Side-chain choices for a nanobody against primosomal replication protein N

This site on primosomal replication protein N from Spiribter posed a mixed chemical problem. Its strands displayed a tryptophan among glutamates and arginines, with valines in nearby loops, so a binder had to cover nonpolar surface while accommodating charges of both signs.

Target sequence: MSNRVELTGWLVDAAELRHSPAGVPIARGLIEHESQQTEAGALRPTRFRVGVSAAGTPLAERLTDLPVGASIRVSGYMRRSRQRTPETDPIIISVSRFERLQTTE

Starting nanobody: DVQLVESGGGLVQAGGSLRLSCAASGFTFSSYRMYWGRQAPGKGREWVSGISSDGDVKAYASSVKGRFTISRDNAKNTLYLQMNNLKPEDTALYYCARWNLTTNFTDYWGQGTQVTVSS

Structure prediction before any mutation:
Amino acid sequence: MSNRVELTGWLVDAAELRHSPAGVPIARGLIEHESQQTEAGALRPTRFRVGVSAAGTPLAERLTDLPVGASIRVSGYMRRSRQRTPETDPIIISVSRFERLQTTE
Amino acid sequence: DVQLVESGGGLVQAGGSLRLSCAASGFTFSSYRMYWGRQAPGKGREWVSGISSDGDVKAYASSVKGRFTISRDNAKNTLYLQMNNLKPEDTALYYCARWNLTTNFTDYWGQGTQVTVSS
């Protein structure tokens, strides 16, 4: 069964680095996606925020080093966040790779 | 023709405030992510603040967060930057820019408005 996603977006808050109990670095960020999609011949403006998580070296550090406003293309898979509060159980992108898109930064 | 025309710059003392405007024409303004950048003498361009097409999402460079507020009025095709508690290091040419969502590239920006902050 496939679970693969590619999404472009821009970093709207600085990504935060933390470490798992096993010492694995984990970066968590938030990206905003905007696009124009075509559905049944009509344009649908599409905008949403999605969390991104990157684990391991050097991927976590690379994500943490991105400046706010950076535009990126992420590739990975979708999963549920492992937050334990009633307000936070979102689907996020677990990043396997990303690239920075051309921008003024 | 796409045009972006900035205004509202000037000379201001440290601690002061300015409000910049960017008048947009020649395109559907409400369909585009916009941002403010700045360029100080002898330095490269610096991204300052960005705003989603409908205005719901705003982001700021760490150097200006808490002092600057980006906004837009899609009915008036105008982008704004409210700059408070200005510092001499904010001295720069400020420009608005349009992000092209198809190419993932900045495709238009204005000529800019000068902001000079004296100590």
């Amino acid at each position: 069964m496939s679970n693969r996603v590619e999404l472009t977006g821009w970093l709207v808050d600085a990504a935060e680095l933390r470490h798992s109990p096993a010492g694995v670095p984990i970066a968590r960020g938030l990206i905003e996606h905007e696009s124009q999609q075509t559905e049944a011949g009509a344009l649908r403006p599409t905008r949403f925020r999605v969390g991104v998580s990157a684990a391991g070296t050097p991927l976590a550090e690379r994500l943490t080093d991105l400046p706010v406003g950076a535009s990126i293309r992420v590739s990975g898979y979708m999963r549920r966040s492992r937050q334990r509060t009633p307000e936070t159980d979102p689907i996020i992108i677990s990043v396997s790779r990303f690239e920075r898109l051309q921008t003024t930064e | 023709d796409v045009q972006l025309v900035e205004s509202g710059g000037g000379l201001v003392q440290a601690g002061g405030s300015l409000r910049l405007s960017c008048a947009a024409s020649g395109f559907t303004f409400s369909s585009y992510r916009m941002y403010w950048g700045r360029q100080a003498p002898g330095k490269g361009r610096e991204w300052v603040s960005g705003i989603s097409s409908d205005g719901d999402v705003k982001a700021y460079a760490s150097s200006v967060k808490g002092r600057f507020t980006i906004s837009r009025d899609n009915a008036k095709n105008t982008l704004y930057l409210q700059m408070n508690n200005l510092k001499p290091e904010d001295t720069a040419l400020y420009y608005c820019a349009r992000w092209n969502l198809t190419t993932n590239f900045t495709d238009y920006w204005g000529q800019g408005t000068q902001v000079t902050v004296s100590s």

Every structure and outcome here came from computation, and none from measurement. Residues are numbered sequentially along each chain, without an antibody numbering scheme, and belong to the nanobody unless marked as the target's. Each round mutated the working design, meaning the best variant up to that point.

1. W99Q replaced a CDR3 tryptophan that lay against target S71 and Q102. All told, the variant was predicted to bind more weakly than the starting design. It could not be placed reliably on the target, but glutamine probably lacked the broad packing surface of the indole ring.

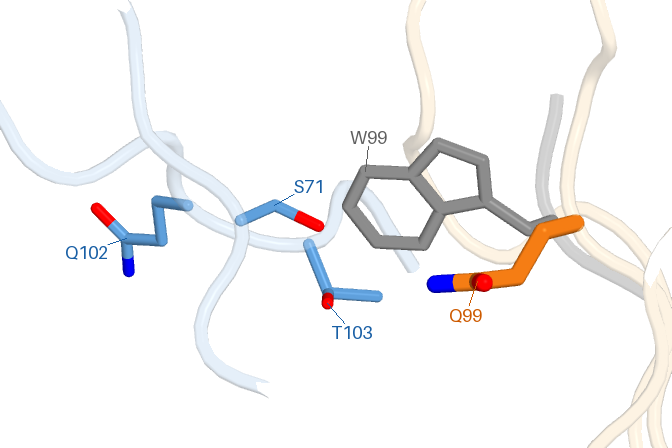
W99Q is shown near target S71, Q102 and T103, with the old side chain gray, the new one orange and target residues blue. Each close-up shows one of several predicted models, with close polar atoms joined by dashes; the text follows the consensus of the predictions, so the two can differ.

2. Y35Q removed a CDR1 ring that rested on target T104. It yielded a binder expected to grip less firmly than the working design. No dependable complex emerged, and a flexible amide may have been a poor substitute for the flat ring.

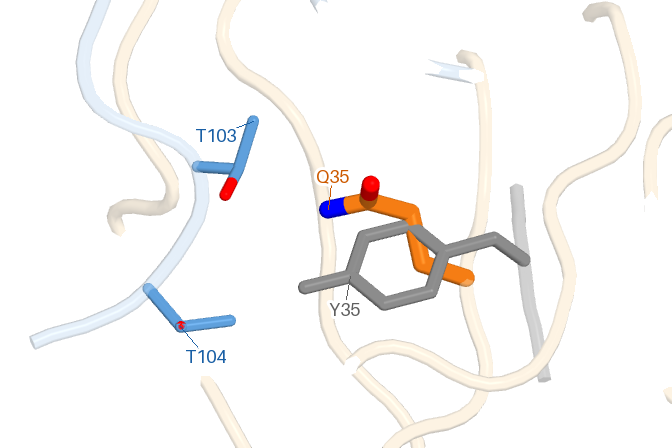
Y35Q is shown beside target T103 and T104.

3. D54W put tryptophan in place of a CDR2 aspartate that packed against target R47 and formed a salt bridge with it. The predicted outcome for engagement was a loss. The new geometry was uncertain. Tryptophan can stack on arginine, but here that apparently could not replace the charge pair.

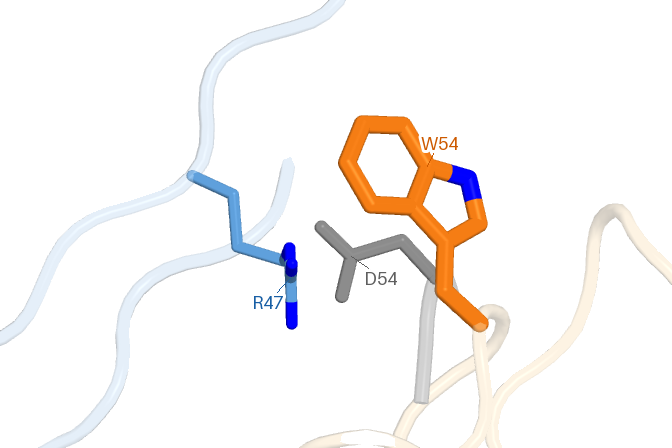
D54W is shown with target R47.

4. V57E introduced a charge at a CDR2 valine nestled among target W10, V12, E32 and R49. Following this mutation, the nanobody was expected to bind less tightly. Its placement was unresolved. Glutamate might have paired with target R49, but partial burial near target E32 probably cost more than that offered.

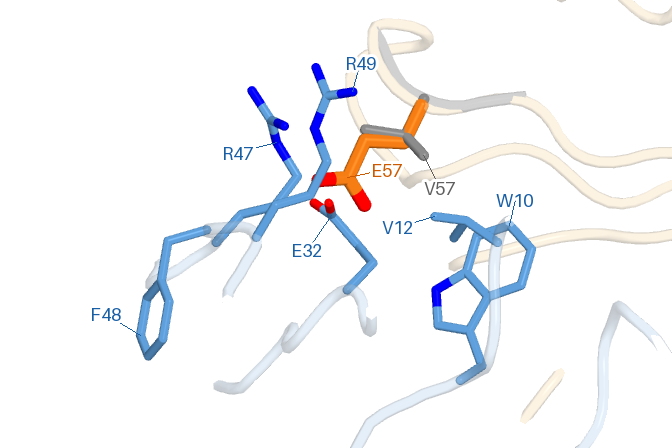
V57E is overlaid on the earlier pose, among target W10, V12, E32, R47, F48 and R49.

5. R33K+T106S changed a CDR1 arginine that lay on target W10 and hydrogen-bonded to target S71, along with a CDR3 threonine that grazed target T104. What the pair did, basically, was reduce predicted binding. No trustworthy arrangement resulted. Lysine lacks arginine's flat guanidinium group and serine lacks threonine's methyl, so either mutation could have been responsible.

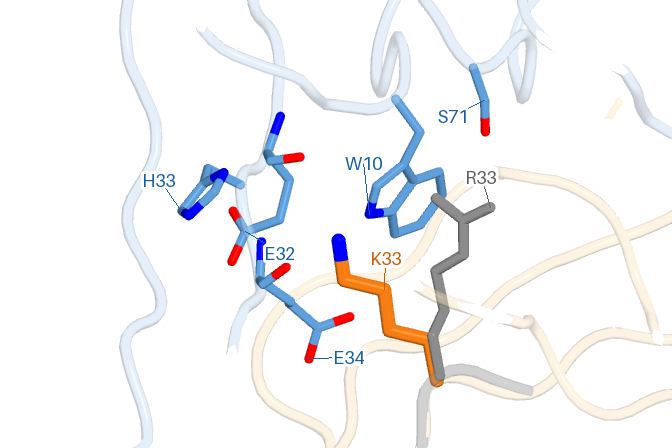
R33K is overlaid on the earlier pose, near target W10, E32, H33, E34 and S71.

6. D56N neutralized the other CDR2 aspartate that formed a salt bridge with target R47. Relative to the working design, computed binding deteriorated. The new contacts could not be assigned, but because asparagine is nearly the same size, the missing charge was the likely cause.

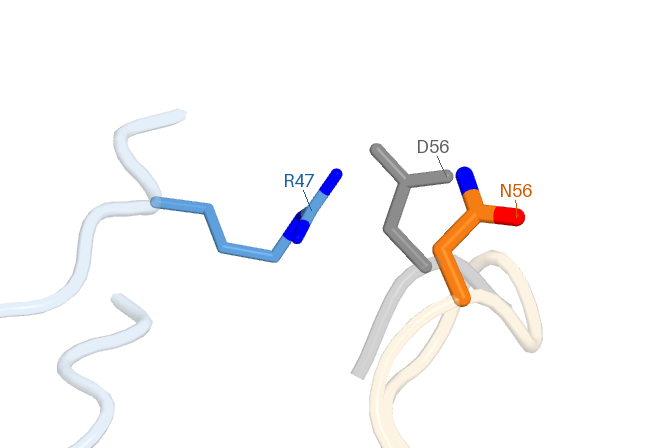
D56N is shown with target R47.

7. S31A+F105R altered a CDR1 serine that brushed target Q36 and a CDR3 phenylalanine that leaned on target Q102. All told, this variant was predicted to bind more strongly, and it became the working design. A31 made no consistent contact, while R105 kept the packing against target Q102. Arginine may have suited the polar surroundings near the target's acidic end, although neither mutation was tested alone.

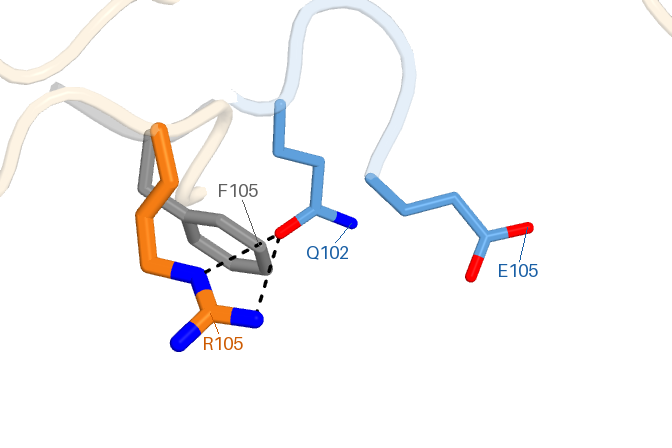
F105R is shown beside target Q102 and E105.

8. A59W+W99L enlarged a CDR2 alanine that sat against target W10 and V12, and shrank the tryptophan then touching target S71, Q102 and T103. The resulting binder was modelled to grip far less firmly than the working design. It had no reliable bound structure. Crowding at position 59, lost ring contact at position 99, or both could have explained this.

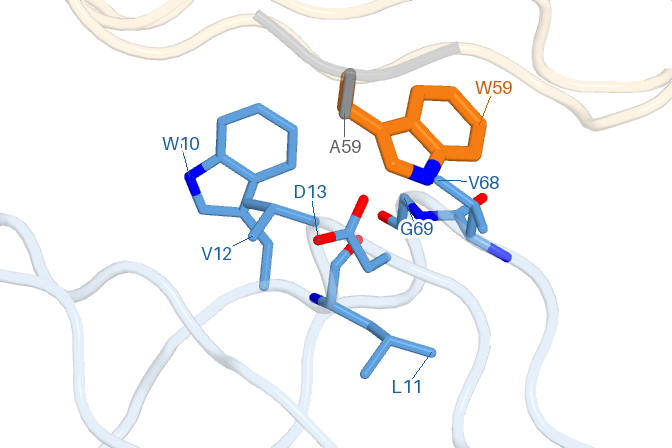
A59W is overlaid on the earlier pose, near target W10, V12, D13, V68 and G69.

9. S53T added a methyl group to a CDR2 serine that held target E34 through hydrogen bonds, including a backbone bond. The predicted outcome for engagement was an improvement, and the mutation was carried forward. T53 retained those bonds and also packed against target E34, suggesting that the methyl added contact without disturbing the polar geometry.

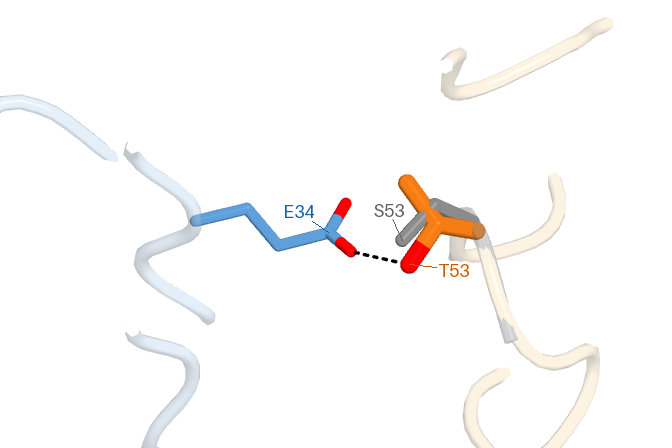
S53T is shown with target E34.

10. L101Y exchanged a CDR3 leucine, also resting on target E34, for tyrosine. Following the exchange, the nanobody was expected to bind less tightly, so leucine stayed. Y101 touched both target E34 and S35. The contacts did not explain the loss, a reminder that a wider footprint need not be a better fit.

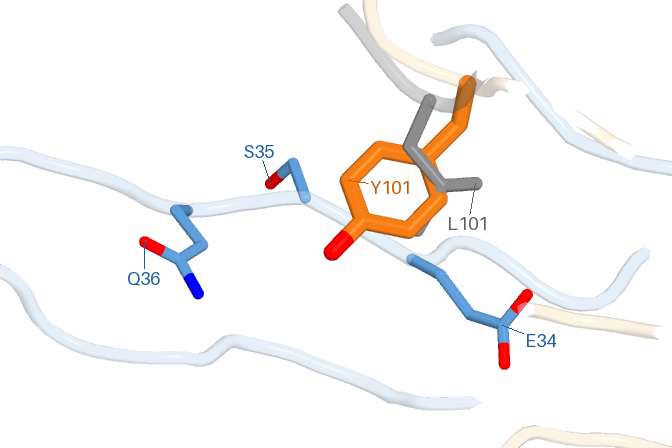
L101Y is shown near target E34, S35 and Q36.

11. Y35H placed a smaller ring at the CDR1 tyrosine, which by then only skimmed target T103. Its basic effect was to reduce predicted binding sharply. H35 made the same marginal contact, leaving the drop unexplained at the interface. Tyrosine may instead have supported the nanobody's own binding loops.

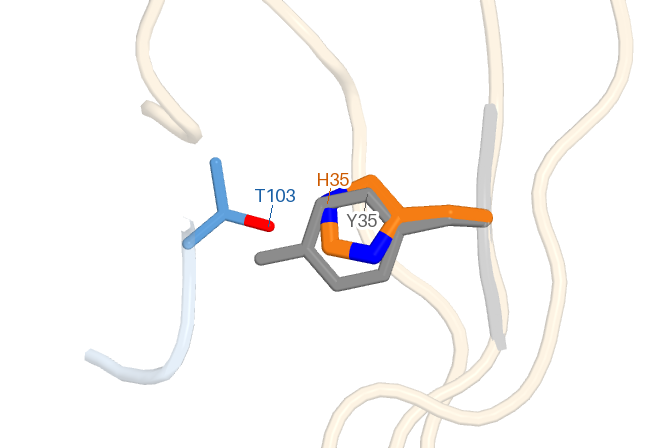
Y35H is shown near target T103, with the earlier binder overlaid on the new pose.

12. T106A trimmed the CDR3 threonine that lightly touched target T103 and T104. Relative to the working design, computed binding deteriorated greatly. No convincing complex was obtained. So large an effect from so faint a contact suggested that threonine's hydroxyl or branched shape helped to organize CDR3.

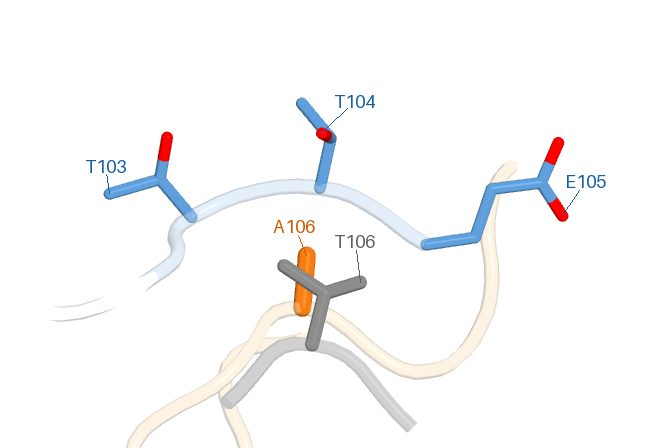
T106A is shown beside target T103, T104 and E105.

13. S52N+T106L changed a CDR2 serine at the fringe of target W10, E34 and R47, together with the threonine bordering target T103 and T104. All told, the variant was predicted to bind much more weakly. N52 hydrogen-bonded to target E32, and L106 packed against target T103. Elsewhere, R33 gained a salt bridge to target E34, and D56 gained one to target R49 while approaching the like charge of target E32. Framework W47 lost target V68 and G69, and V57 lost target E32. The interface seemed to have shifted at the expense of packing, though this round alone could not separate the two mutations.

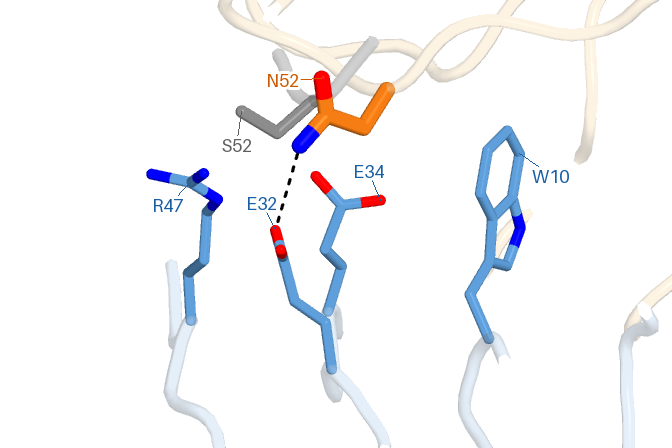
S52N is shown among target W10, E32, E34 and R47.

14. Y35T substituted a short, branched side chain for the tyrosine that grazed target T103. It yielded a binder expected to grip far less firmly than the working design. Its position on the target was uncertain. With glutamine and histidine also disfavored, the full tyrosine side chain appeared to matter.

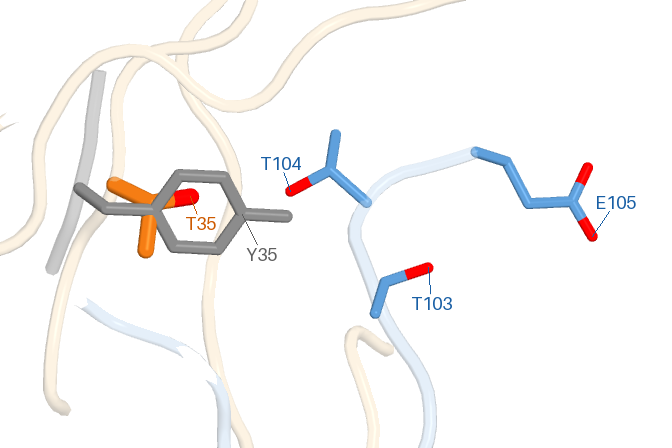
Y35T is shown near target T103, T104 and E105.

15. S52N, on its own, replaced the serine that brushed target W10, E34 and R47. The predicted outcome for engagement was an improvement, and N52 joined the working design. It hydrogen-bonded to target E32 and packed against it, while V57 traded contact with target W10 for target R49. The longer amide probably reached a partner that serine could not. This also implicated T106L in the loss of round 13.

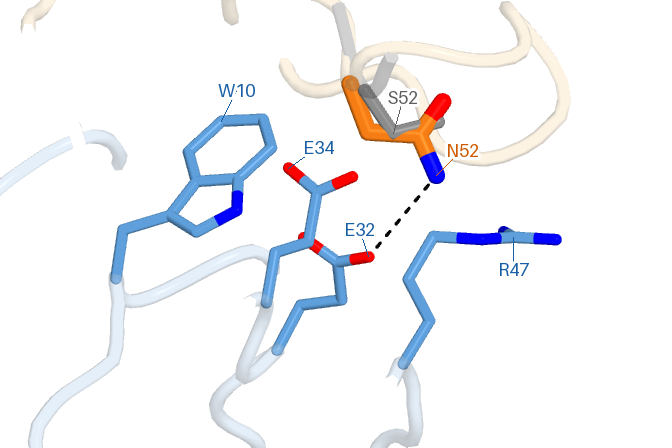
S52N is shown with target W10, E32, E34 and R47.

16. R33Y put an aromatic ring where arginine covered target W10 and hydrogen-bonded to target S71. Following this mutation, the nanobody was expected to bind much less tightly. No clear binding mode emerged. Tyrosine offered a flat face, but presumably could not reproduce arginine's combination of flexible reach, hydrogen bonding and charge.

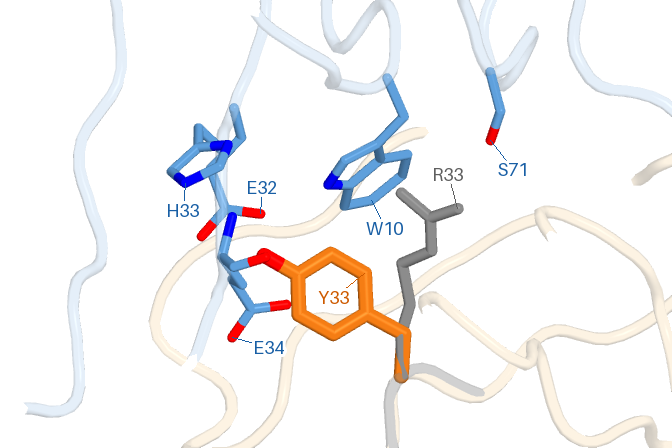
R33Y is overlaid on the earlier pose, near target W10, E32, H33, E34 and S71.

17. R33I replaced the same arginine, the partner of target W10 and S71, with a branched hydrocarbon. What it did, basically, was cut predicted binding severely. The complex could not be modelled with confidence. Isoleucine has no side-chain donor for target S71, and nonpolar bulk alone seemed insufficient.

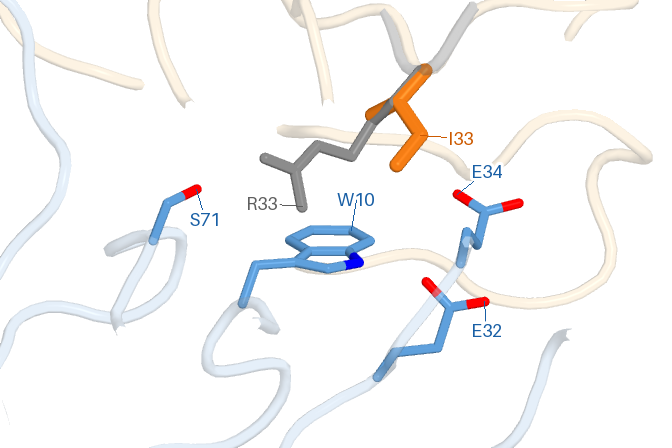
R33I is overlaid on the earlier pose, near target W10, E32, E34 and S71.

18. T53Y enlarged the CDR2 threonine that hydrogen-bonded to target E34 and packed against it. Relative to the working design, computed binding deteriorated steeply. Y53 bonded to and lay against target R47 instead. New packing of R33 on target E34, W99 on target T103 and W109 on target E105 did not compensate. The ring probably carried the hydroxyl too far out to engage the glutamate.

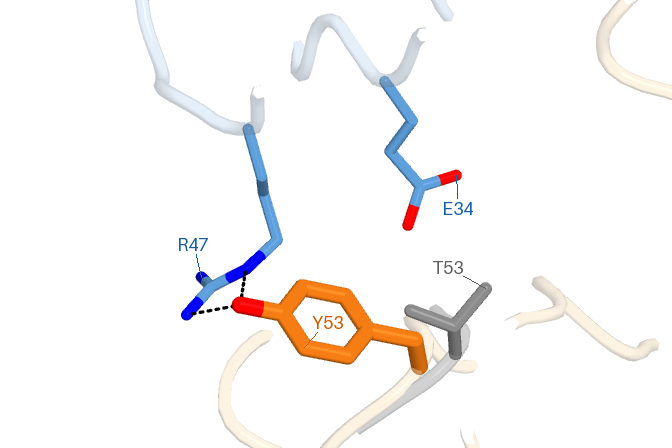
T53Y is shown with target E34 and R47.

19. T106F introduced a bulky ring at the CDR3 threonine, which by then had no persistent target contact. All told, the variant was predicted to bind far more weakly and was set aside. F106 only skimmed target Q102, T103 and T104. Y35 gained contact with target W10, but W47 lost target W10, V68 and G69. As with leucine, extra bulk here may have tilted the framework off its nonpolar patch.

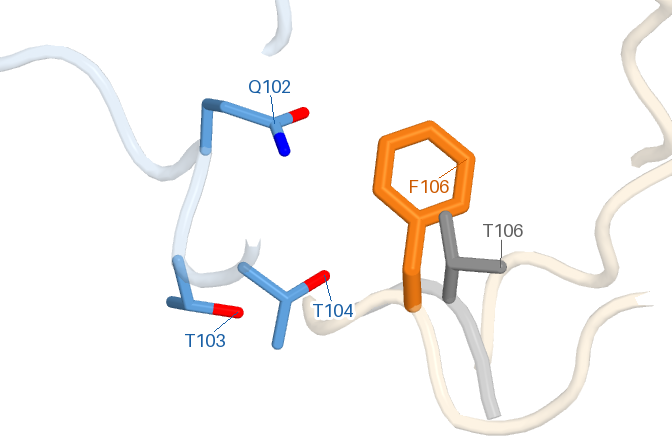
T106F is shown near target Q102, T103 and T104.

The best design overall came from round 15 and carried S31A+S52N+S53T+F105R. It was predicted to bind far better than the starting nanobody, with moderate confidence in its modelled interface.

Final nanobody: DVQLVESGGGLVQAGGSLRLSCAASGFTFSAYRMYWGRQAPGKGREWVSGINTDGDVKAYASSVKGRFTISRDNAKNTLYLQMNNLKPEDTALYYCARWNLTTNRTDYWGQGTQVTVSS

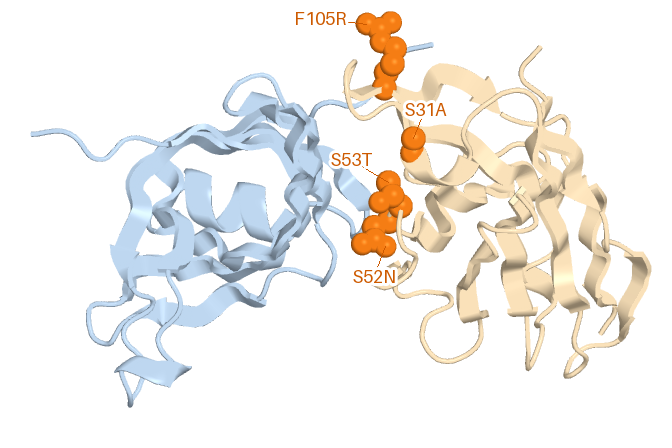
The final complex is shown with the target pale blue, the nanobody pale orange and the side chains that differ from the start as orange spheres.

Against this target, the predictions favored a compact, polar CDR2 matched to the charged strands. Asparagine at 52 engaged target E32, threonine at 53 engaged target E34, and aspartates at 54 and 56 paired with target R47. Around target W10 and the neighboring valines, they favored arginine at 33, a small nonpolar residue at 57 and probably at 59, and undisturbed packing by framework W47. Framework R45 added a hydrogen bond to the backbone of target E105.

In CDR3, the preferred arrangement had W99 on target S71, the nanobody's L101 on target E34, and N104 on target L101. R105 was favored together with A31, their separate contributions being unknown. Y35 and T106 were worth keeping despite little direct contact. The predictions argued against removing either CDR2 negative charge, placing an acid at 57, introducing large rings at 53, 54 or 101, and either shrinking or enlarging the threonine at 106.